# Recognition of a bacterial HIT family protein by a minibinder

The binder covers a surface of this bacterial HIT family protein where an exposed strand edge lies beside a helix. The strand offers backbone hydrogen bonds, and both elements contribute hydrophobic side chains bordered by charged ones.

Target sequence: MNDFYCEQVIPGKVKVEIIFETDEVMAFYHTDPFWEKHVVIISKAHIDSLSSYPNTAKLNFDFFEAIRLVTKMFEENYGGCRISSNIGSYQSSKHLHWYVHYGARLRAENGERIKM

Starting 91-residue minibinder: MSSDEKQATKEEVLSIVKKHLPDLPGKILKSLEKMLEPIKRLSIDAAAAVLRDAYKENPGEMTEEEVKENLKILKKELKKFLEERRKRAKQ

Co-folded model of the target and the binder:
Amino acid sequence: MNDFYCEQVIPGKVKVEIIFETDEVMAFYHTDPFWEKHVVIISKAHIDSLSSYPNTAKLNFDFFEAIRLVTKMFEENYGGCRISSNIGSYQSSKHLHWYVHYGARLRAENGERIKM
Amino acid sequence: MSSDEKQATKEEVLSIVKKHLPDLPGKILKSLEKMLEPIKRLSIDAAAAVLRDAYKENPGEMTEEEVKENLKILKKELKKFLEERRKRAKQ
């Protein structure tokens, strides 16, 4: 399974604008956003998705802190947000993530850009 | 590479806070230090959000007007710092 996050983002091969980073998690703006404002929060360790989540105290704390912080930023800057996580057949990269997003959808379900 | 990044380390954020917000109440500074402890890097907006959390954890220490002004100063001074860091990296 291809893991873009482990192979490109976390080692720094693809540069991303980091919002929040700890030893366990990383939050950054999506490089090819699905919505007008789109943040990705990932585990630094390889974890396939929420369905295989290892439920360790440090990872739990860091994920929820990142989510809390990013959602506060979205509320202050845009007035609100939605949170989602793709699991299984919905994943294009098999790596645990949360999306925090606001605004119009920029990509259709099949990945094609919706007109500007 | 790192000169183009728009994020600061927690040490850089704390340094800017101590230099430009020297009158920050001790309870708020202590909360901020604790909240920043696990963080390696964060954006300007994330740093402002953490400082705002530190204010909210310590009600009655500052007025909402003082909080807004301190958040503006933090964002401004972090932006200046990151721009200067980038310029020095190119020299």

At the outset, binder Lys40, Arg41 and Ser43 pair with the target backbone at Glu21 and Ile19, while the binder's third helix meets target Ile19, Arg68, Leu69 and Lys72. All structures and effects described here are computed predictions, not measurements. Mutations always refer to the binder, and each mutant is compared with the working design, the best one up to that point.

## Arg41Ile + Leu42Gln + Arg52Gln

Judged against the starting design, Arg41Ile + Leu42Gln + Arg52Gln confers diminished predicted binding. No reliable complex emerges. Losing the salt bridge from binder Arg41 to target Glu21 is a plausible cause, although the neighboring strand position also turns polar.

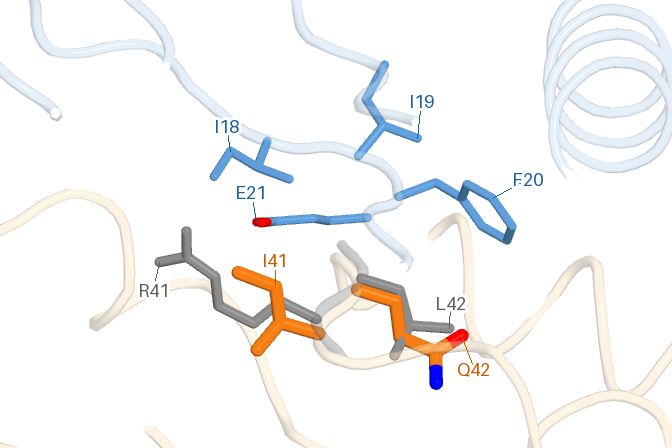
Arg41Ile and Leu42Gln beside target Ile18 through Glu21, with old side chains gray, new ones orange and target residues blue. Dashes in these pictures mark polar contacts in a single prediction; the text counts only contacts that most of the models share.

## Met1Ser + Lys18Arg

Met1Ser + Lys18Arg rates as neutral for predicted binding and is not kept. Binder Met1 only grazes target Lys15, and neither new residue makes a lasting contact.

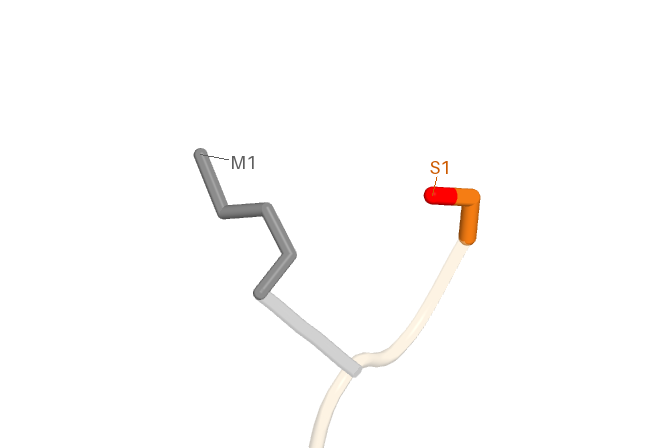
Met1Ser, with the old binder superimposed on the new pose and no target residue near enough to draw.

## Leu42Glu + Ala49Ser + Asp53Glu

Leu42Glu + Ala49Ser + Asp53Glu yields a much looser binder in the prediction. Its placement is uncertain. Previously, binder Ala49 rests on target Leu69, and binder Asp53 pairs with target Arg68 and Lys72. Disturbing these contacts may hurt, as may a charge at position 42, near hydrophobic target Ile19 and Phe20.

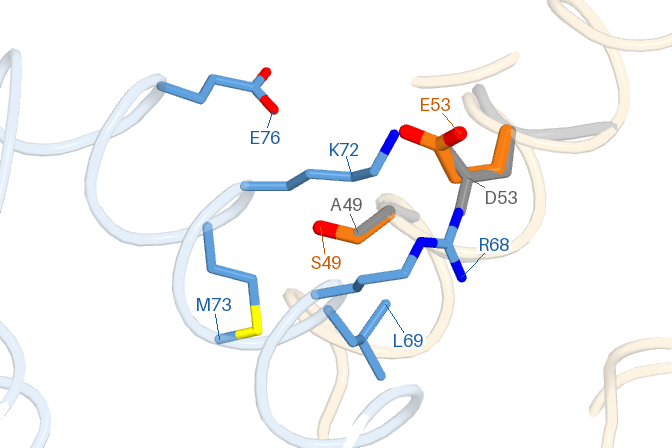
Asp53Glu and Ala49Ser, overlaid on the earlier pose, with target Arg68, Leu69 and Lys72.

## Ser15Glu + Asp45Glu + Thr63Ser

The Ser15Glu + Asp45Glu + Thr63Ser mutant is predicted to bind about as strongly as the working design. The longer binder Glu45 reaches target Met73 and hydrogen-bonds to Asn77, while the other sites stay off the interface. The added contacts bring no net benefit, and the mutant is set aside.

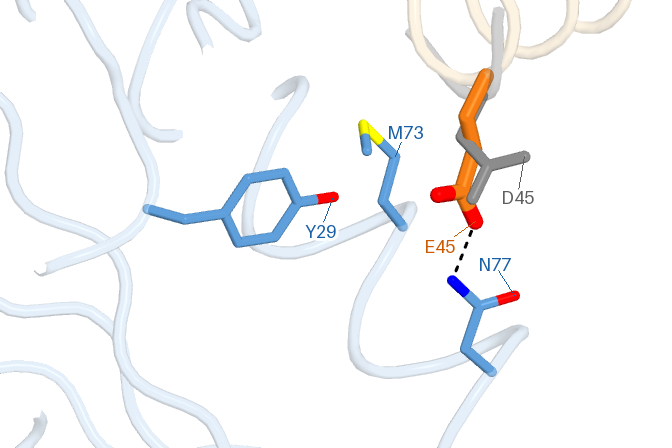
Asp45Glu near target Tyr29, Met73 and Asn77.

## Glu5Leu + Pro38Asn + Ser43Phe

With Glu5Leu + Pro38Asn + Ser43Phe, the binder is expected to bind far worse. It finds no dependable pose. Of these loop residues, only Ser43 holds the target firmly, through a backbone hydrogen bond to Ile19, and a bulky ring there may obstruct the pairing.

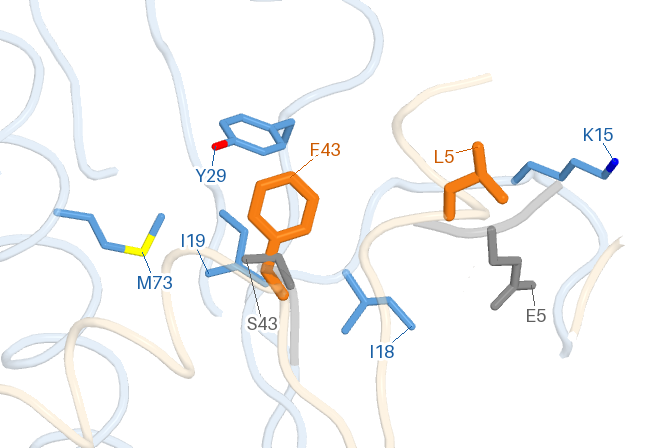
Ser43Phe and Glu5Leu with target Lys15, Ile19 and Tyr29.

## Ile39Val + Ala46Glu

The modelled Ile39Val + Ala46Glu complex is far less tight than that of the working design. Its geometry is unresolved. Valine shortens a side chain that lies against target Phe20, while glutamate puts bulk and charge where alanine meets target Ile19. Either could spoil hydrophobic packing.

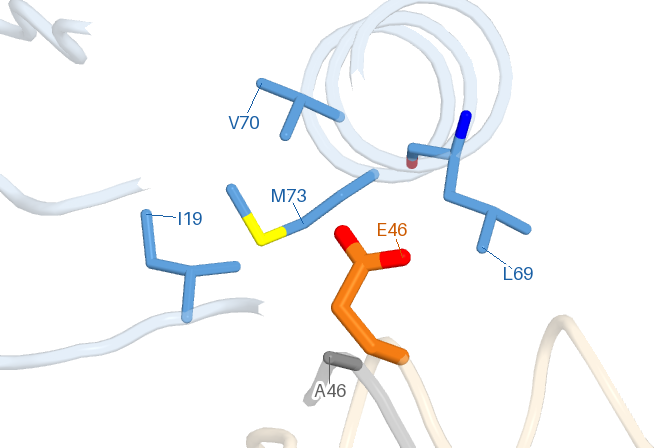
Ala46Glu among target Ile19, Leu69, Val70 and Met73.

## Ile39Leu + Arg41His + Leu42Met

Relative to the working design, Ile39Leu + Arg41His + Leu42Met confers greatly diminished predicted binding. No trustworthy arrangement results. Histidine, shorter and mostly neutral, probably cannot replace arginine's salt bridge to target Glu21, though the reshaped side chains near target Phe20 may contribute.

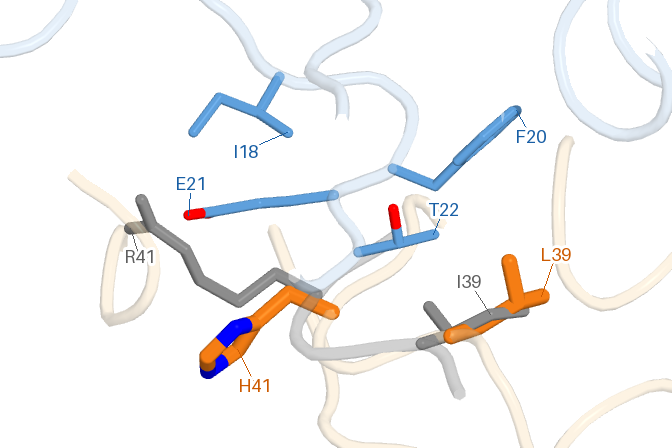
Arg41His and Ile39Leu beside target Phe20, Glu21 and Thr22.

## Met1Ser + Ser43Asn + Ala49Thr

Met1Ser + Ser43Asn + Ala49Thr is a predicted winner and becomes the working design. Binder Asn43 keeps the backbone bond to target Ile19 and adds packing against it. Position 49 shifts from target Leu69 to Lys72 and Met73. Elsewhere, binder Gln7 gains a hydrogen bond to the target Ile18 backbone, and binder Pro38 meets target Phe61. Modestly larger side chains at 43 and 49 seem to fill the interface better, but their effects cannot be separated.

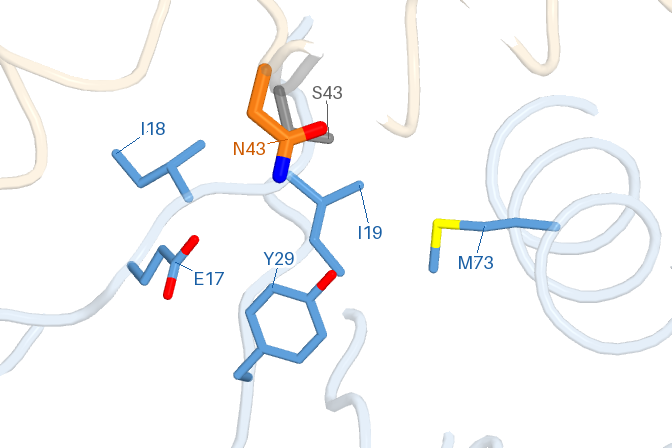
Ser43Asn with target Ile18, Ile19 and Tyr29.

## Ser3Thr + Ala46Lys + Arg52Leu

Ser3Thr + Ala46Lys + Arg52Leu is computed to yield a much looser binder. The mutant cannot be placed with confidence. Lysine may crowd the site where alanine touches target Ile19, and leucine forfeits the salt bridge that binder Arg52 now makes with target Glu76.

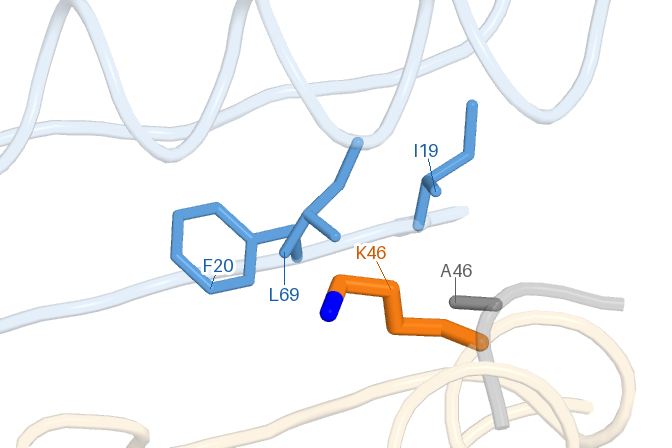
Ala46Lys near target Ile19, Phe20 and Leu69.

## Ser1Gln + Arg52Asn

In the prediction, the Ser1Gln + Arg52Asn mutant seems to bind about as strongly as the working design, which stays unchanged. Position 1 remains free, and binder Asn52 replaces the salt bridge to target Glu76 with a hydrogen bond, suggesting that a charge is dispensable here.

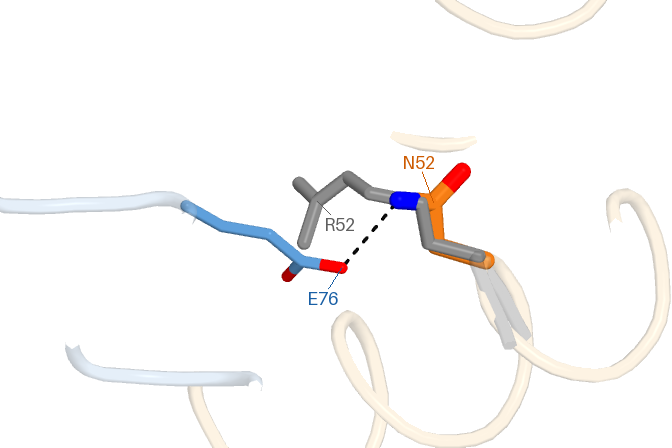
Arg52Asn opposite target Glu76.

## Ser3Arg + Asn43Ser + Asp45Glu

If Ser3Arg + Asn43Ser + Asp45Glu is introduced, binding is expected to worsen. Serine retains the backbone bond to target Ile19 but loses asparagine's packing, a possible cause. The new arginine and glutamate only brush the target.

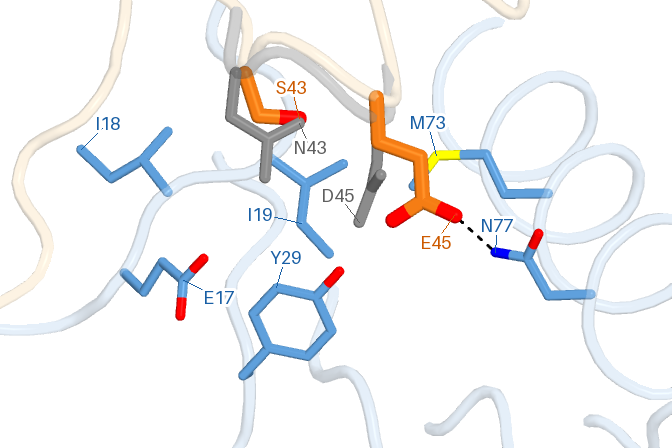
Asn43Ser and Asp45Glu with target Ile19, Met73 and Asn77.

## Gln7Leu

The Gln7Leu complex is modelled as tighter, and the mutation is carried forward. In the binder's N-terminal loop, leucine gives up glutamine's hydrogen bond to target Ile18 but still lies against that residue, which apparently prefers a hydrophobic partner. Binder Lys40 gains packing with target Glu21, while binder Lys6 and Ala46 lose theirs with target Glu17 and Ile19, respectively.

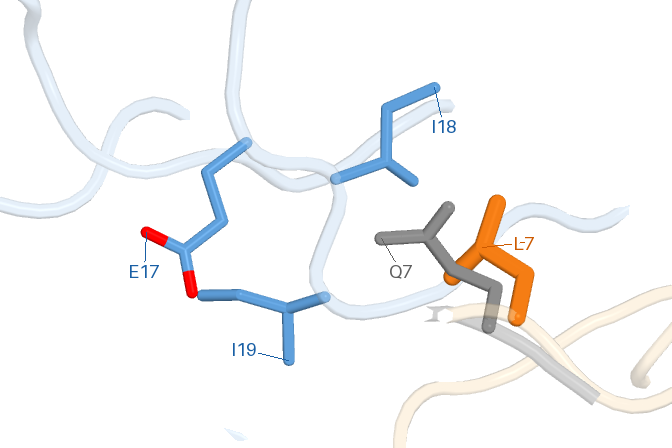
Gln7Leu beside target Glu17, Ile18 and Ile19.

## Ser3Glu + Lys34Arg + Asn43Ser

Against the working design, Ser3Glu + Lys34Arg + Asn43Ser confers sharply diminished predicted binding. The contacts do not readily explain this: binder Ser43 still engages target Ile19, with an extra hydrogen bond, and binder Arg34 stays clear. Binder Glu3 settles against target Val16 and Glu17, where charge repulsion is conceivable.

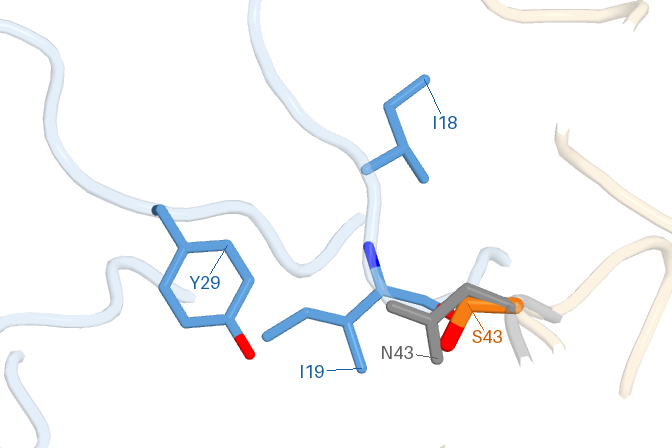
Asn43Ser near target Ile18, Ile19 and Tyr29.

## Asp45Ala + Asp53Ser + Lys76Glu

Asp45Ala + Asp53Ser + Lys76Glu comes out ahead in predicted binding and is adopted. Position 53 surrenders its salt bridges to target Arg68 and Lys72, position 45 remains marginal, and the binder's own residue 76 has no stable contact. Binder Thr49, however, gains packing and a hydrogen bond with target Glu76. The smaller side chains may let the third helix seat better.

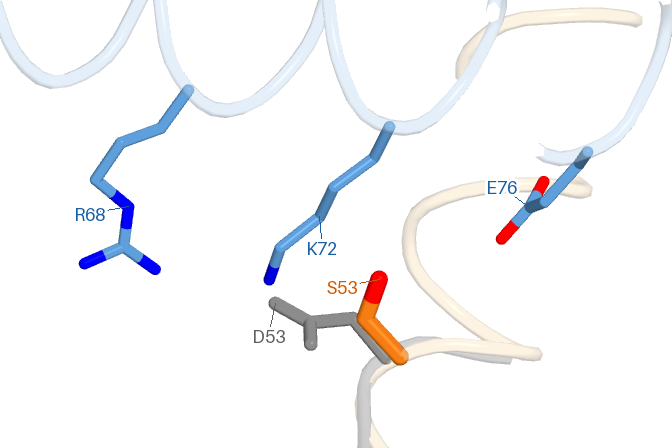
Asp53Ser facing target Arg68, Lys72 and Glu76.

## Arg41Ile + Ser53His

Applied to this design, Arg41Ile + Ser53His yields a far looser predicted binder. Isoleucine preserves backbone pairing and packing with target Glu21, so the missing salt bridge is a likely culprit. Histidine only skims target Arg68 and Lys72. Binder Lys56 also approaches the like-charged target Lys72, and binder Ser3, Lys40 and Ala46 lose contacts.

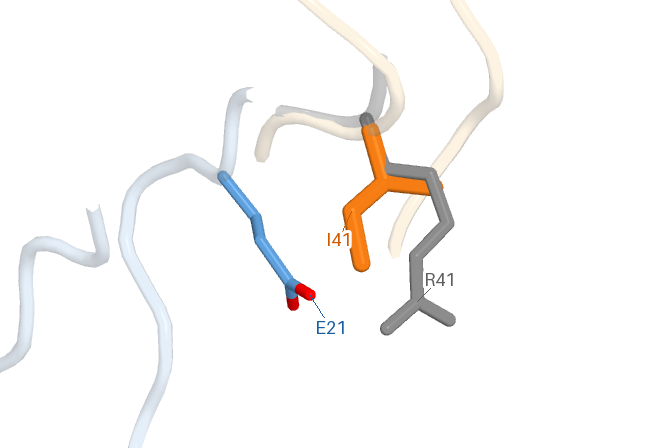
Arg41Ile beside target Glu21.

## Glu37Lys + Val50Leu

The Glu37Lys + Val50Leu mutant is predicted to bind more strongly and becomes the working design. Position 37 has no persistent contact before or after, while position 50 continues to press on target Leu69. Leucine's longer reach may improve that fit, although a longer-range effect of the charge reversal remains possible.

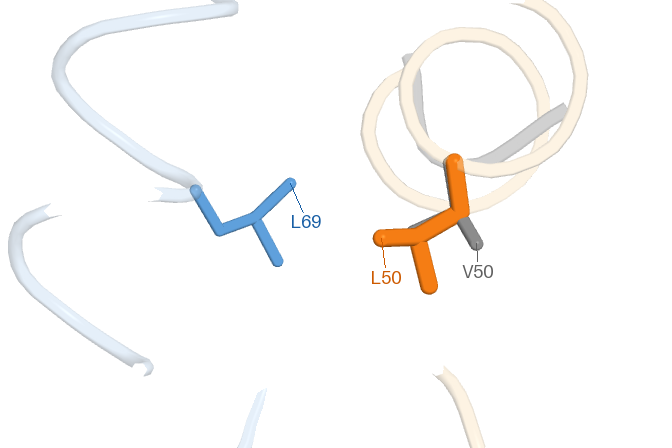
Val50Leu against target Leu69.

## Ser3Ile + Ile39Asn + Ala46Tyr

With Ser3Ile + Ile39Asn + Ala46Tyr, the binder is expected to bind much worse. No credible complex forms. Isoleucine lacks the hydroxyl that may support binder Ser3's bonds to the target backbone at Val16 and Ile18. Asparagine brings polarity near target Phe20, and tyrosine probably overfills alanine's place against target Met73.

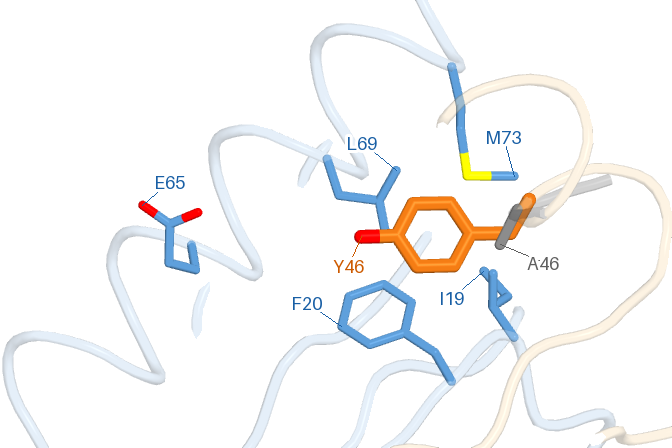
Ala46Tyr, overlaid on the earlier pose, with target Ile19, Phe20, Leu69 and Met73.

## Ala46Ile

The computed Ala46Ile complex is far less tight than that of the working design. Isoleucine touches target Ile19, Phe20 and Leu69 as well as Met73, but binder Thr49 loses its packing against target Leu69 and Glu76. The branched side chain appears to wedge the helices apart, so even hydrophobic bulk seems unwelcome here.

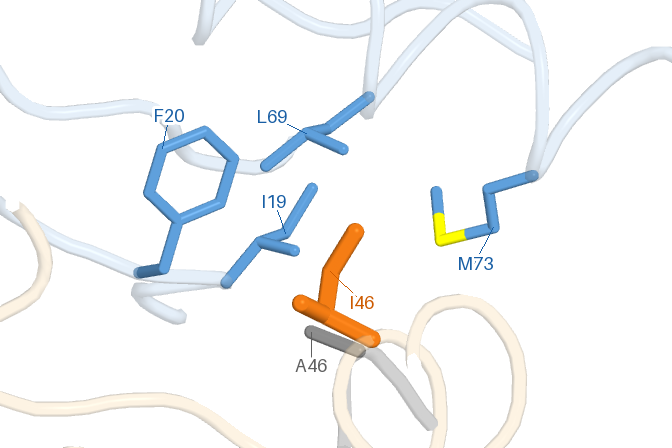
Ala46Ile among target Ile19, Phe20, Leu69 and Met73.

## The resulting design

The best design is the one reached with Glu37Lys + Val50Leu. In full it carries Met1Ser + Gln7Leu + Glu37Lys + Ser43Asn + Asp45Ala + Ala49Thr + Val50Leu + Asp53Ser + Lys76Glu. Its interface is confidently modelled, and its predicted binding is far better than at the start.

Final sequence: SSSDEKLATKEEVLSIVKKHLPDLPGKILKSLEKMLKPIKRLNIAAAATLLRSAYKENPGEMTEEEVKENLKILKEELKKFLEERRKRAKQ

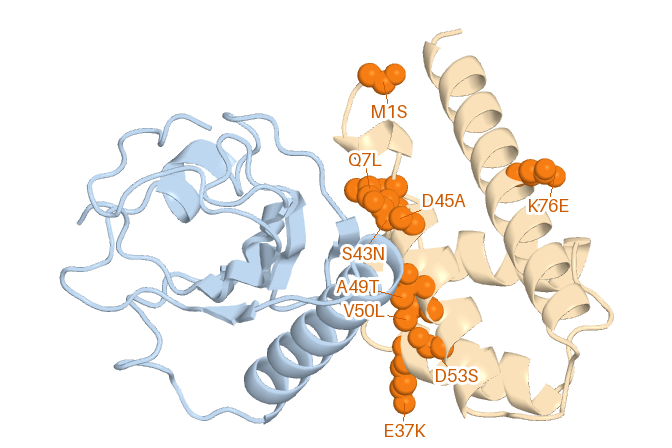
The final complex, with the target pale blue, the binder pale orange and side chains that differ from the start as orange spheres.

## What the target wants from a binder

Along the strand edge, the predictions favor backbone pairing from binder positions 40, 41 and 43, with arginine at 41 for target Glu21 and asparagine at 43 against target Ile19. Leucine at 7 suits target Ile18. Binder Pro38 and Leu42 cover target Phe61 and Phe20, and binder Ser3 bonds to the target backbone.

On the helix, they favor alanine at binder position 46, threonine at 49 and leucine at 50, fitted around target Leu69 and Met73. Position 52 accepts arginine or asparagine opposite target Glu76, and 53 needs no salt bridge.

Above all, the predictions argue against enlarging Ala46. They also disfavor removing the charge at 41 and, less certainly, polar residues at 39 or 42 and a large ring at 43. Only the preferences at 7 and 46 rest on isolated mutations; the rest are inferred from combinations.